# A helical minibinder against a TIGR00725 family protein

The site on this TIGR00725 family protein posed a mixed chemical problem. Its strands and a neighbouring helix presented hydrophobic side chains, interspersed with polar backbone groups and charged residues. A binder had to cover the greasy surface while compensating the polar groups for any water it displaced. All structures and effects described here were computed, and none was confirmed by experiment.

Target sequence: MRYVAVVGSGECSPEIGSLAYEVGKELARRNAVVLCGGRGGVMAEVARGVREEGGVVIGILPGTSRTEGNPHLSFSLPTGLGEARNAVIACAADVLIAVGGGYGTLSEVALALKRGKKVIGLAFSFPDVPGVIPASTPAEAVDLAFSP

Starting minibinder, 94 residues: SRLKMEFKMAMERFIAIAEAFVKLGASKESIVLTAHSFVEQMADVIKGVDDEELKKEFAEFKKEYKALEKGYKENDNFGKDMQKLLAKLRKIAQ

The two are predicted to dock like this:
């Protein structure tokens, strides 16, 4: 298991942001390849956590300029696909961790589940979505991401 | 070294993303935009890597990529040519 996407809202509460940050730190400690949408909120907080632990995080950006990414990204990959870049994230990842989020996050979850990917929810706003594996803590979410 | 490992991991990540683009039927423009950005960023990273064989292999990849990028609009086989190039990059990443 190698590529872990972390998805969530571009704006988030401090509480959700703290969860995303800790997920990022845990993933970096596991040497995961971390993928995100590269913007703000959950995406920025997971990237910050990854980088503080010396890991690498790749932002798959909606626009055409790599300067649109949050300041914590290791690499910024502009796609020009807008929201459709979420399908690239879901396809490229081996597993997806959803942190909080709204309908945009739910769409990424649905795309990943349709492609047969493991999806873990951490404070996920739609906990009753069939196929989403609940986690109570960042450490548990990352453990589940690396489980068979 | 850490920089060598980072370089190889970044190549693996890019290959996965580019393969996803192909599977999803992404436009040649989107693939070129993403690949161009990757090549620029990796050209900076390779400067710090103390491995002359890896530098040589990346330089050859970069040359082939630039040729593919230059002609992409008229290339009806762009997807196939890009996949061939990604296979070469995967060997470099190993």
């Amino acid at each position: 298991m190698r590529y872990v996407a972390v998805v969530g809202s571009g704006e988030c509460s401090p509480e959700i942001g703290s969860l995303a940050y800790e997920v990022g730190k845990e993933l970096a400690r596991r040497n995961a390849v971390v993928l995100c949408g590269g913007r703000g909120g959950v995406m920025a907080e997971v990237a910050r956590g990854v980088r503080e632990e010396g890991g690498v995080v790749i932002g798959i950006l909606p626009g055409t300029s790599r300067t649109e990414g949050n300041p914590h990204l290791s690499f910024s990959l502009p796609t020009g696909l807008g929201e459709a870049r979420n399908a690239v994230i879901a396809c490229a990842a081996d597993v997806l961790i959803a942190v909080g989020g709204g309908y945009g996050t739910l769409s990424e979850v649905a795309l990943a589940l349709k492609r047969g990917k493991k999806v873990i929810g951490l404070a996920f706003s739609f906990p009753d979505v069939p196929g989403v594996i609940p986690a109570s803590t960042p450490a548990e979410a990352v453990d589940l991401a690396f489980s068979p | 070294s850490r920089l060598k490992m980072e370089f190889k991991m970044a190549m693996e990540r890019f290959i996965a993303i580019a393969e996803a683009f192909v599977k999803l039927g992404a436009s040649k423009e989107s693939i070129v935009l993403t690949a161009h950005s990757f090549v620029e960023q990796m050209a900076d990273v390779i400067k710090g890597v103390d491995d002359e064989e890896l530098k040589k292999e990346f330089a050859e990849f970069k040359k082939e990529y630039k040729a593919l990028e230059k002609g992409y609009k008229e290339n009806d086989n762009f997807g196939k040519d890009m996949q061939k190039l990604l296979a070469k990059l995967r060997k470099i990443a190993q």

The binder met the site with its first two helices. Each mutant was compared with the template, meaning the best design up to that point, and every replacement was made in the binder.

## The surface around target Val56 and Phe75

Glu6Met was predicted to be advantageous and entered the template. The glutamate in helix 1 had made no lasting contact, whereas methionine lay against target Val56, plausibly a better match for that nonpolar side chain. The gain came despite the loss of a hydrogen bond from the backbone of binder Arg13 to target Tyr3.

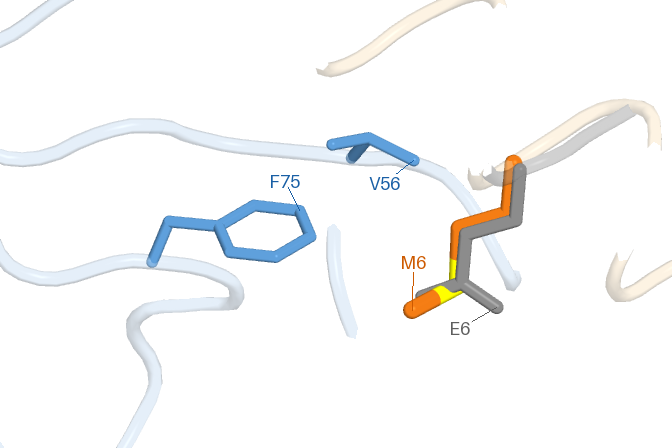
Glu6Met beside target Val56 and Phe75, with the old side chain in gray, the new one in orange and target residues in blue. The close-ups each come from a single predicted structure, whose polar contacts are dashed; only those that persist from model to model count as bonds in the text.

Gln41Val, in helix 2, was predicted to be severely damaging. Glutamine had touched target Arg66 and Phe75 and hydrogen-bonded to the backbone of Ser76. The mutant could not be placed reliably on the target, perhaps because short, branched valine offered neither the reach nor the polarity of glutamine.

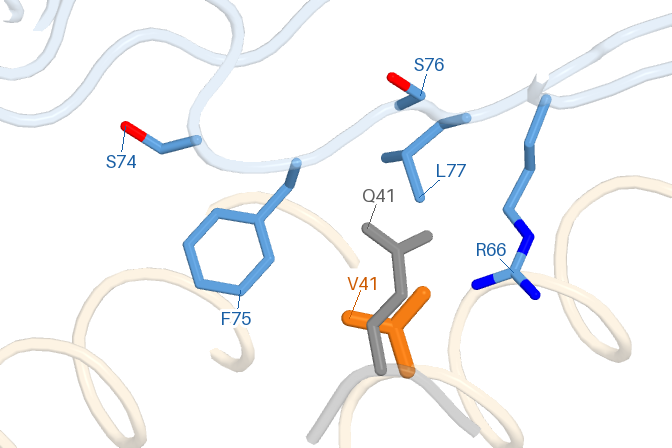
Gln41Val with target Arg66, Phe75 and Ser76.

The prediction for Gln41Pro was also severely damaging. No dependable binding arrangement emerged, so new contacts could not be assessed. Proline removed the same polar side chain and, lacking a backbone NH, may also have distorted helix 2.

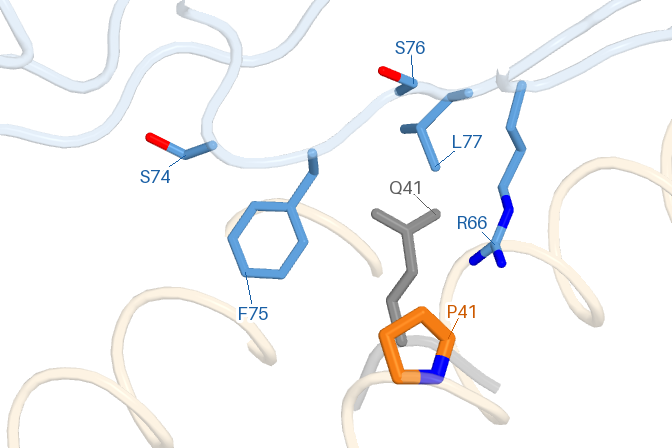
Gln41Pro with target Arg66 and Ser74 through Leu77.

Ala10Gly, in helix 1, was predicted to be damaging. The alanine methyl group had rested on target Phe75, which glycine hardly reached. Losing that small hydrophobic contact was a likely cause, possibly compounded by glycine's low preference for helices.

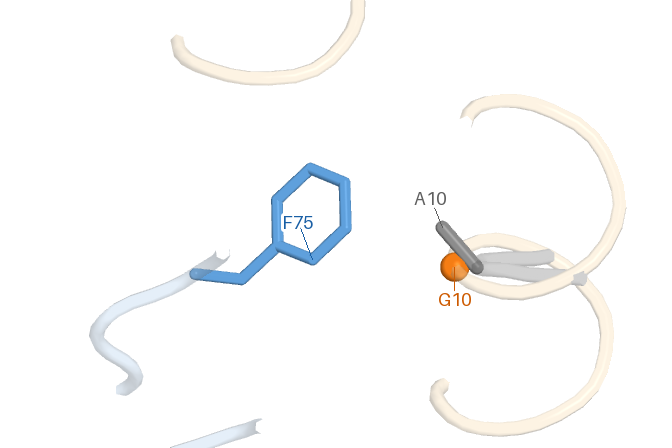
Ala10Gly beside target Phe75.

Phe21Ile + Gln41Trp came out as severely damaging in the prediction. Binder Phe21 had covered target Thr79, Leu81 and Val88, while Gln41 had engaged target Arg66, Phe75 and Ser76. The mutant's placement was too uncertain to interpret. Bulky tryptophan may have fitted poorly, but neither replacement was tested alone.

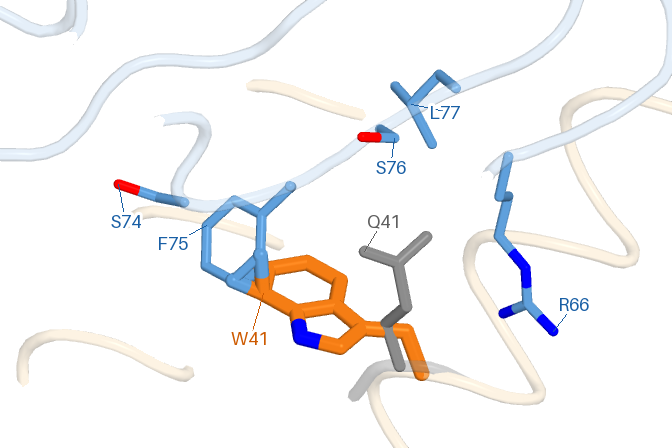
Gln41Trp, one replacement of the pair, with target Arg66, Phe75 and Ser76.

## The strands bearing target Leu77 and Tyr3

Phe38Trp was predicted to be tolerated, and the template kept phenylalanine. This helix 2 residue had only grazed target Leu77, and the larger indole ring settled against it. The fuller contact brought no clear benefit.

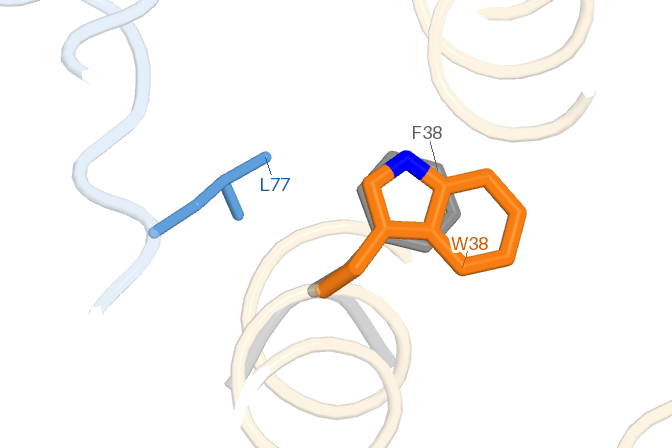
Phe38Trp beside target Leu77.

Arg13Gly was predicted to be strongly advantageous and was carried forward. Arginine had stretched from helix 1 across target Tyr3, Val33 and Ile58. Glycine scarcely met them, while binder Met9 gained a contact with target Asn31. Removing a bulky, charged group from a largely hydrophobic patch may have eased crowding or avoided the cost of burying a charge. Whether glycine itself was needed remained untested.

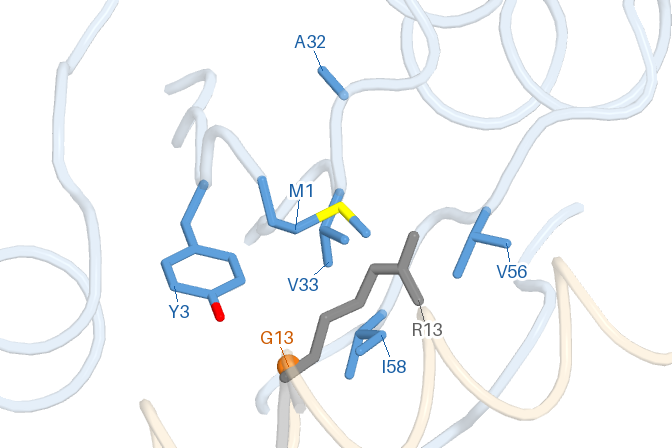
Arg13Gly with target Tyr3, Val33 and Ile58.

## Target Val88 and the loops around the site

Together, Phe21Met + Val45Gln were predicted to be advantageous, and both joined the template. Methionine kept the ring's contacts with target Thr79 and Val88 but not Leu81. In helix 2, glutamine preserved valine's contact with target Phe75 and added a hydrogen bond to the backbone of Ser74.

Elsewhere, binder Met5, Met6 and Ile17 gained contacts with target Asn31, Gly54 and Ile58, respectively, while binder Lys23 left target Cys91. The new hydrogen bond may have helped, but the credit could not be assigned to either replacement.

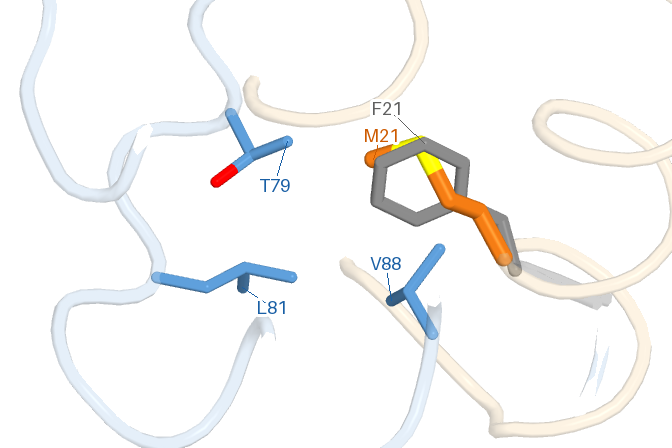
Phe21Met, one replacement of the pair, with target Thr79, Leu81 and Val88.

Arg2His, at the start of helix 1, was predicted to be neutral and was not retained. Histidine kept arginine's hydrogen bond to the backbone of target Gly54 but lost the one to Asn31, which also lost touch with binder Met5. Those Asn31 contacts apparently contributed little.

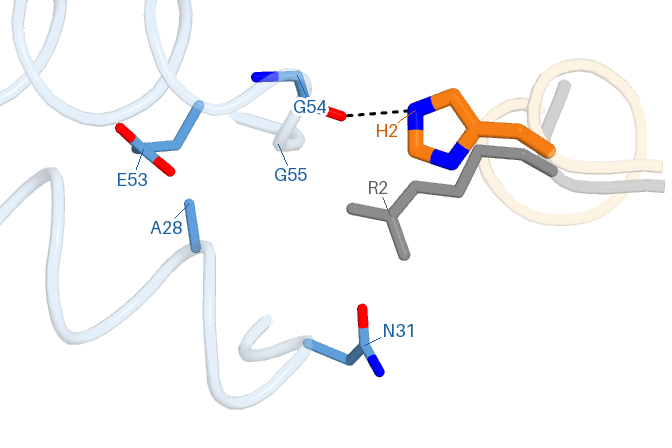
Arg2His with target Asn31, Glu53 and Gly54.

The prediction for Glu12Asn + Gln41Glu was likewise neutral, leaving the template unchanged. Asparagine stayed against target Met1 and Tyr3 without glutamate's hydrogen bond to Tyr3. Binder Glu41 remained on target Phe75 and formed a salt bridge with Arg66, but binder positions 37 and 41 no longer bonded to the backbone of target Ser76. The charge pair may have offset those losses, although the individual effects were not separated.

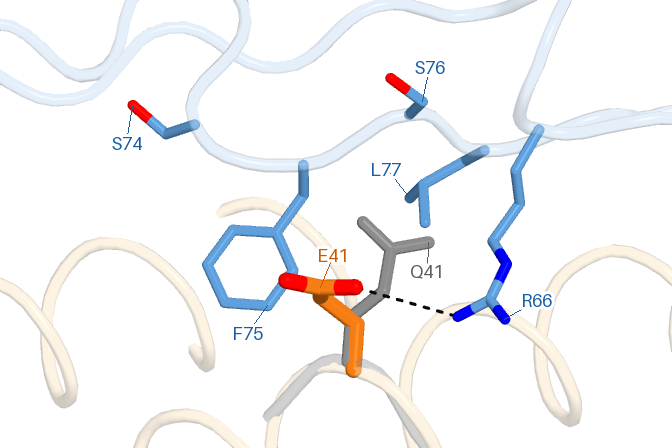
Gln41Glu, one replacement of the pair, with target Arg66, Phe75 and Ser76.

## Binder helix 3

Lys56Arg was predicted to be tolerated but was not adopted. Neither side chain made a persistent contact with the target, and the exchange preserved the positive charge. Binder Met5 again parted from target Asn31, a change with no evident link to this replacement.

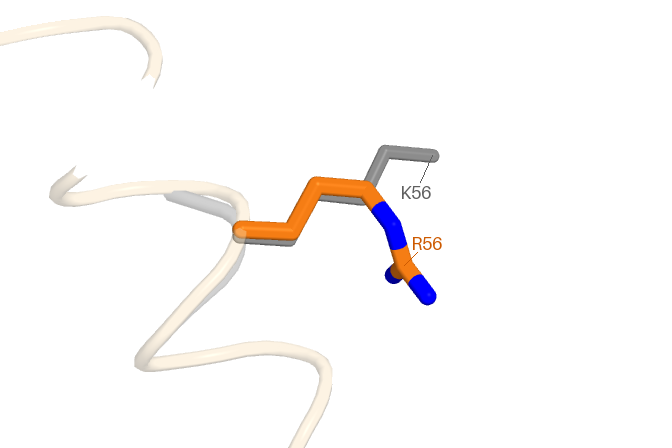
Lys56Arg, with no target residue near enough to be drawn.

## Contacts with target Val88 and Ser76

Met21Leu was predicted to make no appreciable difference, so methionine stayed. Leucine retained the contact with target Val88 and gave up Thr79. A medium-sized hydrophobic side chain that reached Val88 seemed sufficient here.

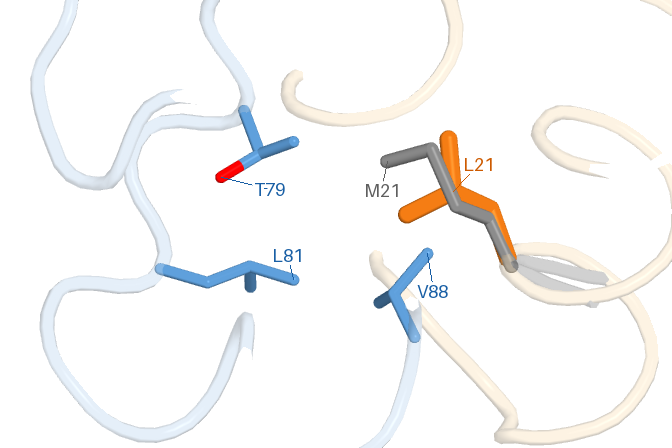
Met21Leu with target Thr79, Leu81 and Val88.

For Gln41Tyr, the predicted effect was damaging. Tyrosine still lay on target Phe75, but it lost Arg66 and hydrogen-bonded to the backbone of Ser74 instead of Ser76. Binder Ser37 also lost its bond to target Ser76, and binder Ile17 shifted from target Ile58 to Leu77 and Val88. Glutamate had given up the Ser76 bonds too, so the difference may have lain in the ring's bulk and the absence of a compensating salt bridge.

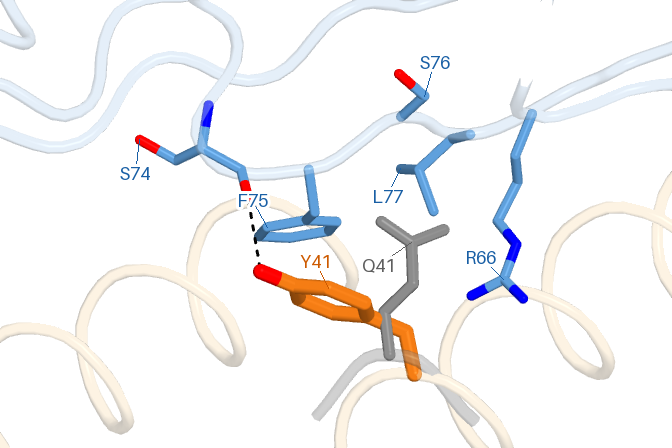
Gln41Tyr with target Arg66, Ser74, Phe75 and Ser76.

## The rim at target Tyr3 and Asn31

Glu12Val was predicted to be tolerated and did not displace the template. Valine maintained contact with target Met1 and Tyr3 but could not reproduce the hydrogen bond to Tyr3. Binder Arg2 meanwhile gained a bond to the backbone of target Glu53. As with the asparagine mutant, the result suggested that neither the charge nor the hydrogen bond at position 12 was essential.

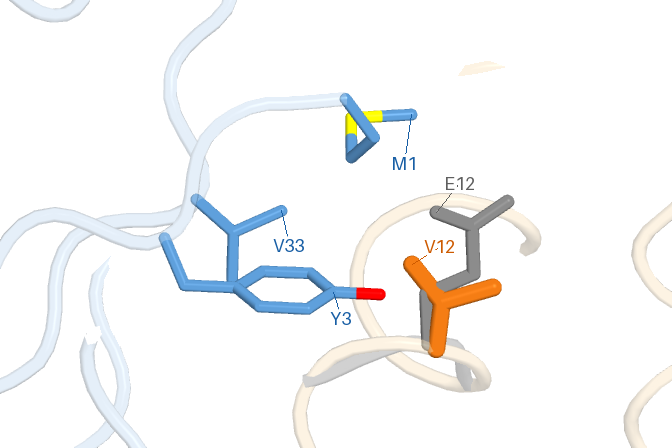
Glu12Val with target Met1, Tyr3 and Val33.

A neutral outcome was predicted for Met5Tyr in helix 1, and it was not kept. Tyrosine leaned on target Asn31 as methionine had. Binder Lys23 no longer sat near the similarly charged target Arg115, but any relief of repulsion gave no net gain.

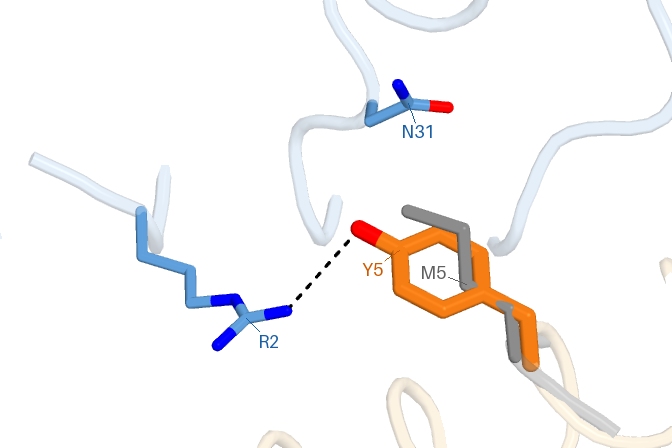
Met5Tyr beside the target's Arg2 and Asn31.

Met5Leu was also predicted to be tolerated, with no change of template. Leucine only brushed target Asn31, further evidence that methionine's contact with this polar loop residue was dispensable.

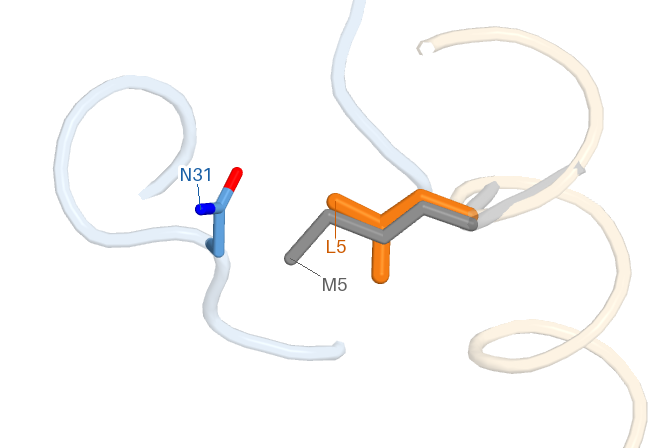
Met5Leu beside target Asn31.

## The strand from target Phe75 to Pro78

Ala10Tyr was predicted to be damaging. Tyrosine kept alanine's contact with target Phe75 and extended to Val56 and Ser74. However, binder Met5, Met6 and Ile17 lost their respective contacts with target Asn31, Gly54 and Ile58. Ile17 instead met target Leu77 and Val88, and binder Ala20 also reached Val88. The ring probably forced helix 1 to sit differently. Taken with the glycine result, this suggested a space suited to a methyl group.

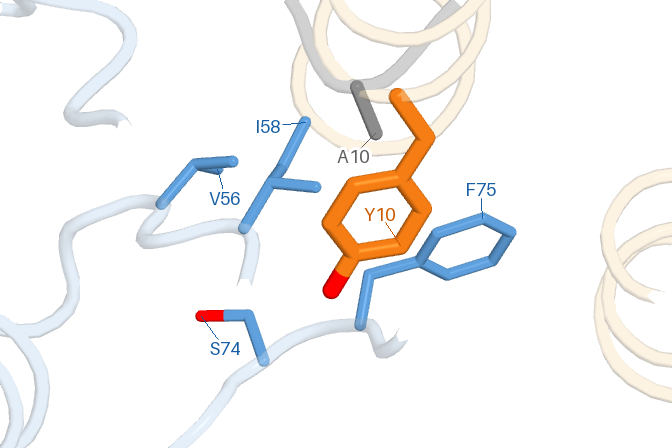
Ala10Tyr with target Val56, Ile58, Ser74 and Phe75.

Thr34Trp, in helix 2, was predicted to be severely damaging. Threonine had touched target Leu77 and hydrogen-bonded to the backbone of Pro78. Tryptophan spread over target Ile58, Ile60, Leu77 and Thr79 without that bond. Binder Ser37 lost its bond to target Ser76, and binder Ile17 moved from target Ile58 to Val88 and Ala92. The added hydrophobic contact apparently could not repay the disruption of the polar fit along the strand.

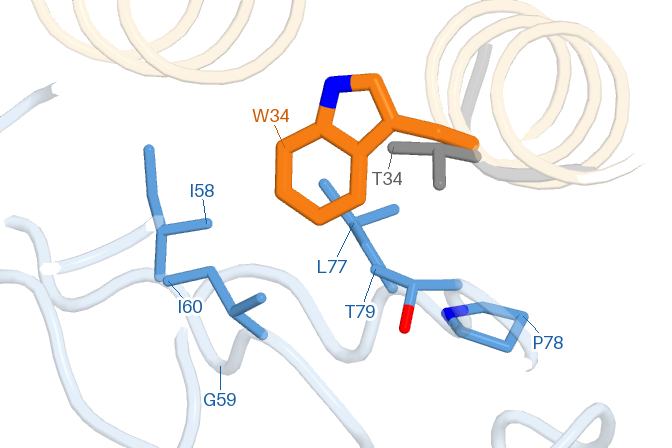
Thr34Trp with target Ile58, Ile60, Leu77, Pro78 and Thr79.

## The interface as a whole

The best design carried Glu6Met + Arg13Gly + Phe21Met + Val45Gln. It ranked far above the starting design, and its interface was predicted with confidence.

Final sequence: SRLKMMFKMAMEGFIAIAEAMVKLGASKESIVLTAHSFVEQMADQIKGVDDEELKKEFAEFKKEYKALEKGYKENDNFGKDMQKLLAKLRKIAQ

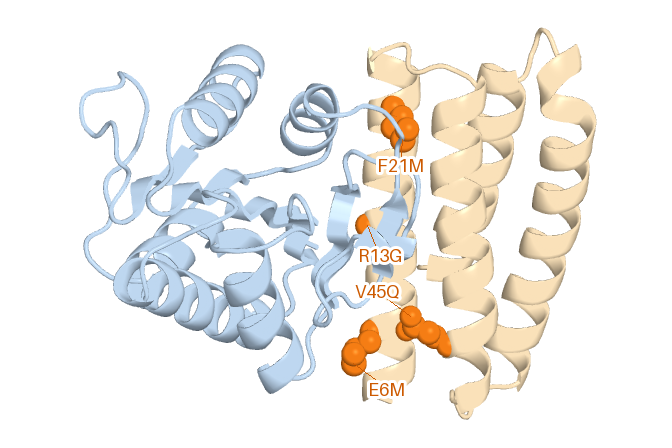
The whole final complex, with the target in pale blue, the binder in pale orange and side chains that differ from the start as orange spheres.

On binder helix 1, the predictions favored a mostly nonpolar face with carefully limited bulk: methionine over glutamate at position 6, alanine at 10 and glycine over arginine at 13. Methionine and leucine served about equally at 21. Binder Met9, Ile17, Ala20 and Leu24 completed the modelled hydrophobic surface but were never varied. Positions 2, 5 and 12 accepted the alternatives tried, as did 38 and 56 on the other helices.

On helix 2, the predictions favored polar side chains able to meet the target backbone. Binder Ser30, Thr34, Ser37, Gln41 and Gln45 supplied hydrogen bonds along target Ser74 through Thr79, although the serines were not varied and Gln45 was assessed only in a pair. Position 41 suited a long, flexible polar residue, either glutamine or possibly glutamate paired with target Arg66. The choices to avoid were valine, proline or tyrosine at 41 (and probably tryptophan), glycine at 10, and large rings at 10 or 34, which touched more of the target yet worsened the predicted interface.